# Substitutions in a minibinder against a NUDIX domain-containing protein

The target was a NUDIX domain-containing protein from Anaerolineae, and the sequence used may represent just one domain of it.

Target sequence: MTAVLDKVTAFITRQQRGHTELLLLRHPFAGNQIPAGTVEPGEALETAVLREATEETGLTQLSPPIRLGQHEETLPPKQRVILTTAPVYARPDTSSFHWATLRRGITVAAQRQADGFTQVEYIEHDQLPDPHFITYRILGWVPDETVTAVRRRTFFHLTCTHPTPASWQTTSDNHTFTLFWAALDDLPPIIPPQNKWLQFLSET

The site centred on a target strand running from Thr135 to Leu139, with Trp99 and Ala100 on another strand and Ala90, Arg91 and Phe97 in loops. The binder was a 78-residue miniprotein.

Starting sequence: MDEKEAELRIGDLTIRLKRVQKGDKIKVTLSIDRNGDFIIEFIINAPASISKEEIASRFRKAVKKMLGLDIDLEPLLQ

Its fourth strand paired with the target's, forming backbone hydrogen bonds from binder Glu41 to target Arg137 and from binder Ile43 to target Thr135. All structures and outcomes here were computed, and no affinity was measured. Each round altered the running best, initially the starting design, and was compared with it.

## Round 1: Glu41Lys/Leu67Met

Binder Glu41 formed a salt bridge with target Arg137 alongside its backbone bond, while Leu67, on the binder's first helix, rested against target Trp99. The double substitution was predicted to destabilize the complex severely and was dropped. No reliable binding arrangement emerged. Lysine probably repelled Arg137, although methionine's share could not be separated.

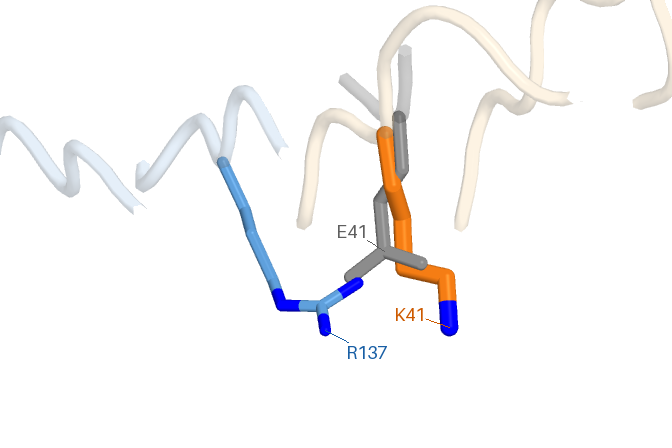
Glu41Lys beside target Arg137, with the old side chain gray, the new one orange and target residues blue, as in all close-ups. Here and below, any dashes link polar atoms that lie close in one sampled model; the text follows the consensus of the predictions, so the two can differ.

## Round 2: Phe42Asn

Phe42, in the binder's pairing strand, lay against target Tyr136. The asparagine variant was expected to be a weaker binder and was set aside. Its position on the target was uncertain, plausibly because a small polar amide could not replace the contact between two aromatic rings.

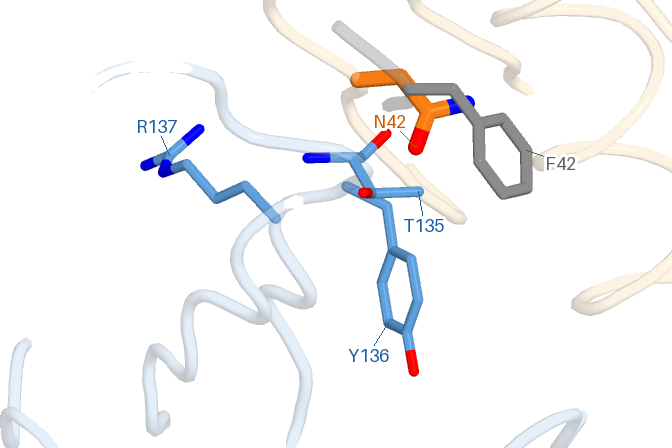
Phe42Asn with target Thr135, Tyr136 and Arg137.

## Round 3: Glu41Gly

This round removed the binder side chain that bridged to target Arg137. The change was predicted to destabilize the complex and was not kept. The binder could not be placed with confidence. Glycine lacks the charge and makes a strand more flexible, and either could have mattered.

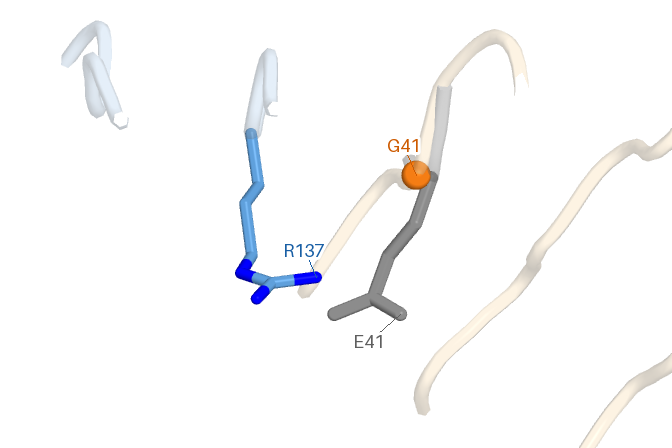
Glu41Gly with target Arg137.

## Round 4: Arg34Lys/Asn45Thr

Arg34, on the binder's third strand, leaned against target Phe97, and Asn45, on the fourth, only grazed target His132 and Phe133. Predicted stability was essentially unchanged, so the starting design remained the running best. Lysine and threonine reproduced the earlier contacts, suggesting that both positions tolerated a similar side chain.

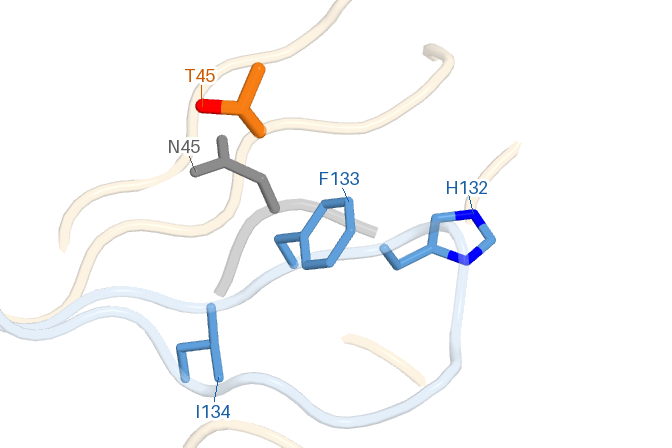
Asn45Thr with target His132, Phe133 and Ile134.

## Round 5: Phe38Leu

Phe38, early in the binder's pairing strand, contacted target Leu139. With leucine there, the design was expected to bind more weakly and was discarded. The modelling gave no dependable placement. Leucine is also hydrophobic, so the ring's size or flat shape may have been what counted.

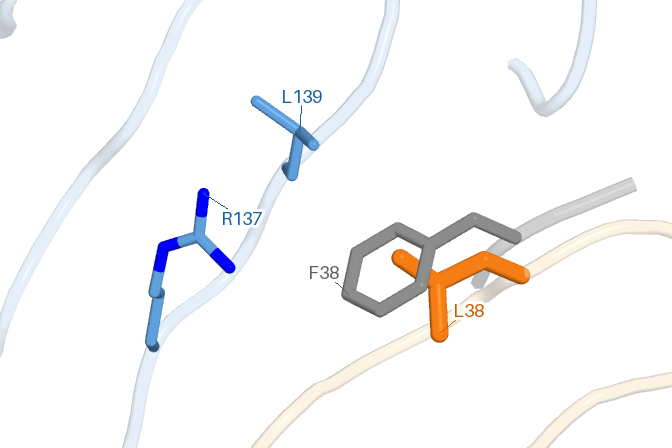
Phe38Leu with target Arg137 and Leu139.

## Round 6: Ile40Asn/Phe42Gln

Binder Ile40 and Phe42 projected from the same face of their strand, meeting target Ile138 and Tyr136 respectively. Replacing both was predicted to destabilize the complex greatly, and neither substitution was retained. No convincing complex formed in the model, probably because two polar amides now faced a largely hydrophobic surface.

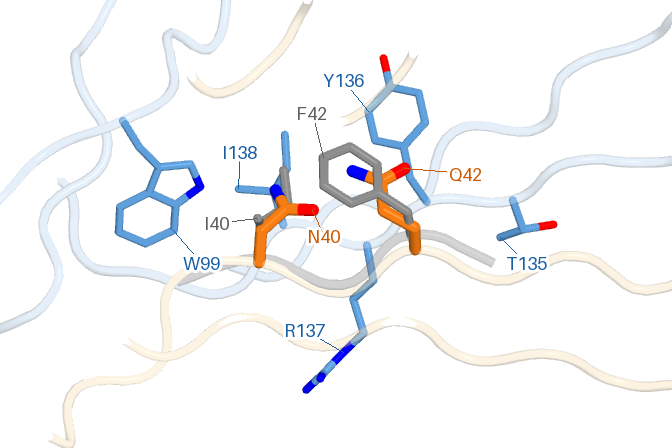
Ile40Asn/Phe42Gln with target Trp99, Tyr136 and Ile138.

## Round 7: Ile40Pro

Here the binder's Ile40, the partner of target Ile138, was changed alone. A weaker binder was expected, and the running best stood. Docking was again uncertain. Proline has no backbone NH and fits poorly within a strand, so it may have disturbed the pairing as well as the hydrophobic contact.

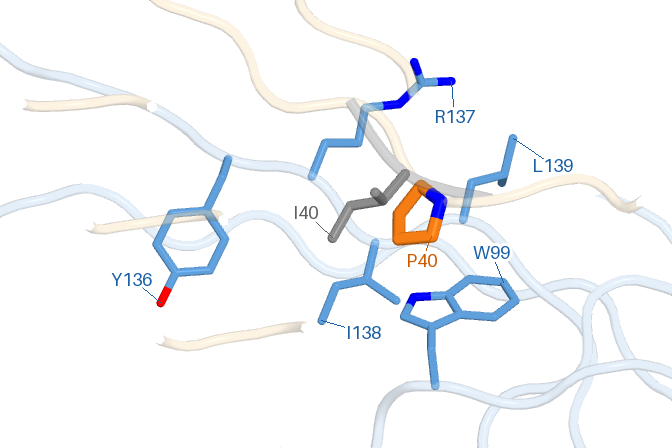
Ile40Pro with target Tyr136, Arg137 and Ile138.

## Round 8: Arg34His

Binder Arg34 lay against the ring of target Phe97. Histidine was predicted to stabilize the complex, and this design became the running best. The new residue touched the same partner, so the contacts alone did not explain the gain. A compact ring may have suited Phe97 better than flexible arginine or lysine.

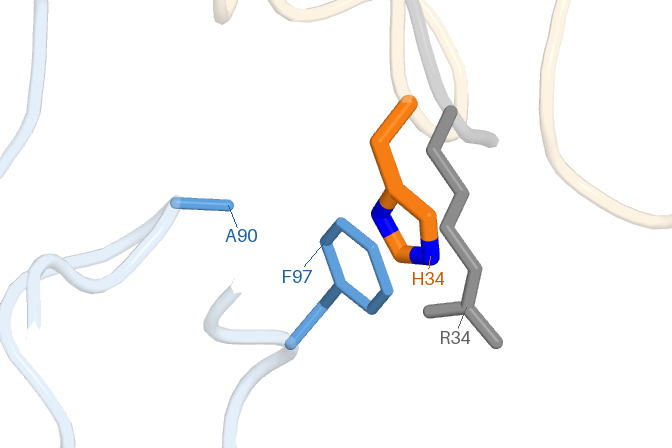
Arg34His with target Ala90 and Phe97.

## Round 9: Phe38Leu

In the His34 design, binder Phe38 reached both Arg137 and Leu139 of the target. Leucine was once more expected to give a weaker binder and was rejected. It only brushed those residues, and binder Glu41 lost its close packing against Arg137. The ring apparently covered that patch and may have helped hold the arginine in place.

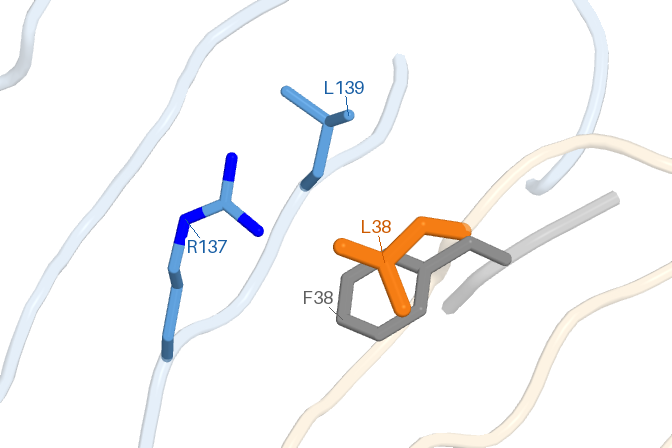
Phe38Leu with target Arg137 and Leu139.

## Round 10: Glu41Arg/Leu67Trp

Binder Glu41 still bridged to target Arg137, and Leu67 still met target Trp99. This pair was predicted to be strongly destabilizing and was abandoned. No trustworthy arrangement was found. As in round 1, a positive charge opposite Arg137 was a likely cause, though bulky tryptophan might also have crowded the interface.

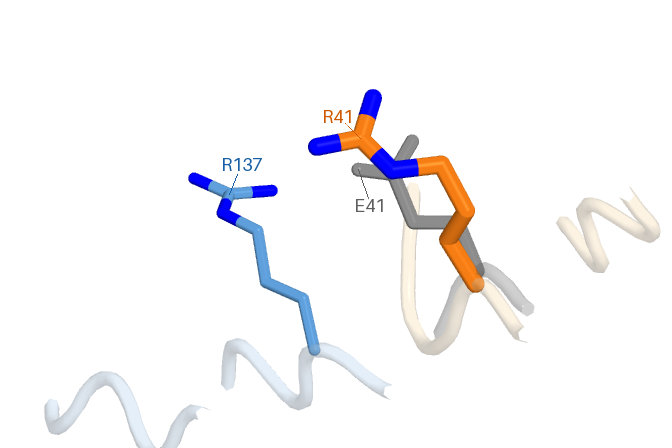
Glu41Arg with target Arg137.

## Round 11: Phe38Gly/Ile44Val

Binder Phe38 covered target Arg137 and Leu139, while Ile44, farther along the strand, touched target Ile134. The variant was expected to be a much weaker binder and went no further. Valine kept the Ile134 contact, but glycine merely skimmed target Ala90 and Trp99. Binder Ile32, His34 and Ile40 gained contact with Trp99 as Ile39 lost it, and Glu41 no longer nestled against Arg137. Losing the ring was the likelier cause, although it was not isolated.

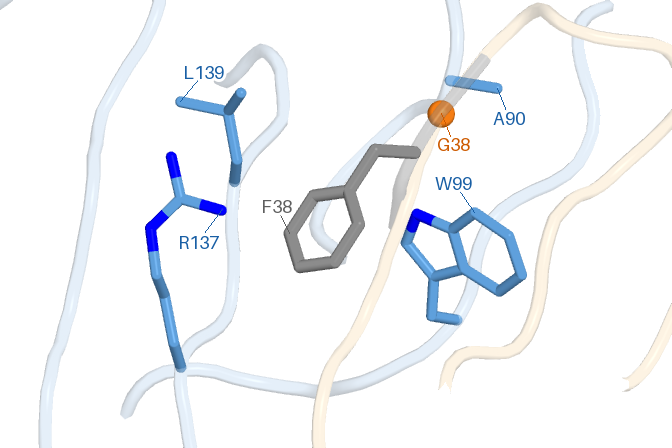
Phe38Gly with target Ala90, Trp99, Arg137 and Leu139.

## Round 12: Ile40Trp/Glu41Val

These binder neighbours faced target Ile138 and Arg137 respectively. Changing them together was predicted to destabilize the complex sharply, so the running best held. The binder's placement was unresolved. Valine could not form the salt bridge, and tryptophan may have been too large for isoleucine's space.

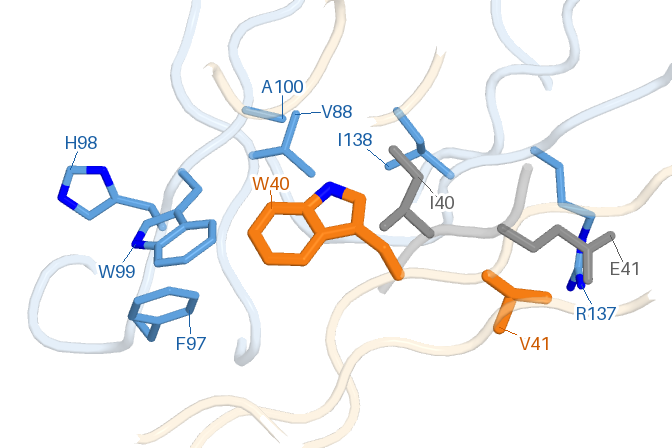
Ile40Trp/Glu41Val with target Phe97, Trp99, Arg137 and Ile138.

## Round 13: Leu13Ile/Phe38Tyr

Leu13, on the binder's second strand, had no consistent target contact, whereas Phe38 lay on target Arg137 and Leu139. The result was expected to be a weaker binder and was not adopted. The binder shifted, bringing Ile13 against target Phe97 and Trp99. Tyr38 moved against target Val88, Tyr89, Ala90 and Phe97 and hydrogen-bonded to the backbone of Val88, Trp99 and Ala100. Its hydroxyl may have favored this other arrangement, whose new contacts apparently did not make up for the old ones.

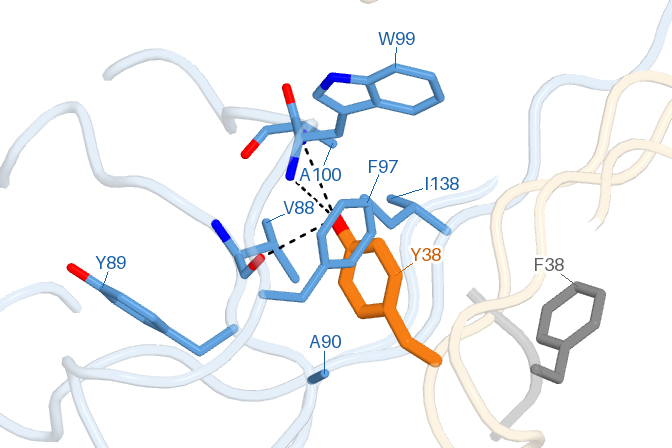
Phe38Tyr with target Val88, Tyr89, Ala90, Phe97, Trp99 and Ala100.

## Round 14: Glu41Asp/Leu67Phe

Binder Glu41 held target Arg137 by backbone and side chain, and Leu67 contacted target Trp99. The two substitutions were predicted to stabilize the complex, and both entered the running best. Aspartate preserved the backbone bond and salt bridge, while phenylalanine reached target Phe97 as well as Trp99. Binder Ile40 also gained target Tyr136, and Met66 gained Trp99. Fuller aromatic packing with the charge retained was a plausible explanation, but neither change was tested alone.

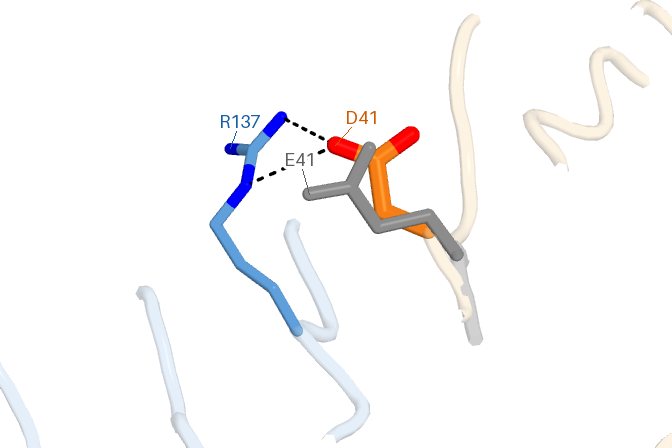
Glu41Asp with target Arg137.

## Round 15: Asp37Val/Ile44Leu

Near opposite ends of the binder's pairing strand, Asp37 formed a salt bridge with target Arg91 and Ile44 touched target Ile134. The new design was expected to be a stronger binder and became the running best. Valine exchanged the salt bridge for packing against Arg91, and leucine reached target His132 in addition to Ile134. The backbone of binder Asn35 hydrogen-bonded to Arg91, and Ile39 gained target Ala90. These additions may together have outweighed the lost charge pair.

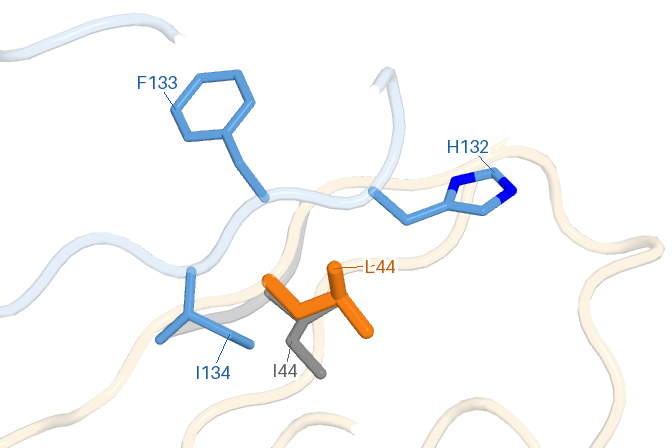
Ile44Leu with target His132, Phe133 and Ile134.

## Round 16: Met66Lys

Met66, on the binder's first helix, sat among target Trp99, Ala100, Tyr136 and Ile138. Lysine was predicted to destabilize the complex and was not carried forward. It formed a salt bridge with target Glu124 but kept only Tyr136 of the earlier partners. The new charge pair probably could not repay the lost hydrophobic packing.

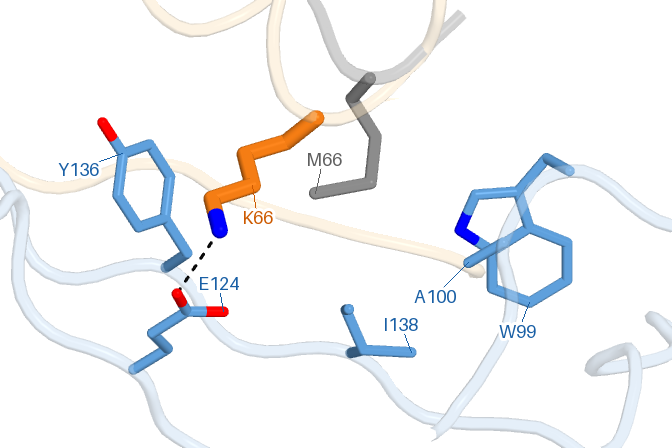
Met66Lys with target Trp99, Ala100, Glu124, Tyr136 and Ile138.

## The resulting design

The best design overall came from round 15 and carried Arg34His/Asp37Val/Glu41Asp/Ile44Leu/Leu67Phe. It was expected to be a much stronger binder than the starting design, and its interface was modelled with confidence.

Final sequence: MDEKEAELRIGDLTIRLKRVQKGDKIKVTLSIDHNGVFIIDFILNAPASISKEEIASRFRKAVKKMFGLDIDLEPLLQ

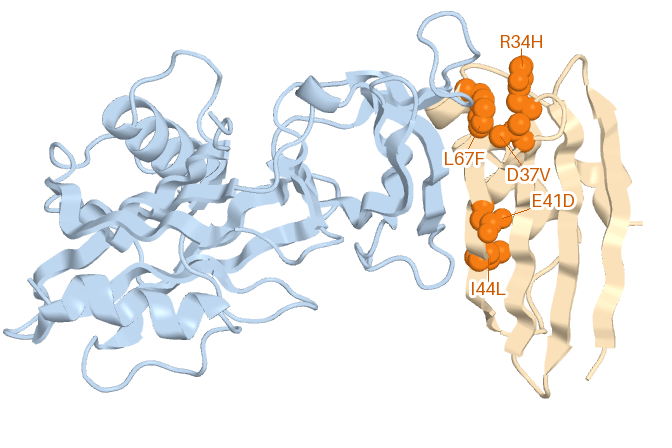
The whole final complex, with the target pale blue, the binder pale orange and side chains that differ from the start as orange spheres.

## What this target wants from a binder

The predictions favored a binder strand paired with target Thr135 to Leu139 through the backbones of positions 39, 41 and 43. Along it, they preferred phenylalanine at 38 over target Arg137 and Leu139, isoleucine at 40 against Tyr136 and Ile138, an acid at 41 facing Arg137, and phenylalanine at 42 against Ile134 and Tyr136.

Around that strand, they favored histidine at 34 beside target Phe97 and methionine at 66 in the hydrophobic patch around Trp99. Phe67, Val37 and Leu44 also suited the binder, though each was supported only as part of a pair.

The changes to avoid, on these predictions, were smaller side chains at 38, proline at 40, polar amides on the 40/42 face, loss or reversal of the charge at 41, and lysine at 66. Tyrosine at 38 and tryptophan at 40 were also suspect, though neither was tried alone. Salt bridges were not equally valuable: every design expected to improve kept the one to target Arg137, whereas the one to Arg91 appeared expendable.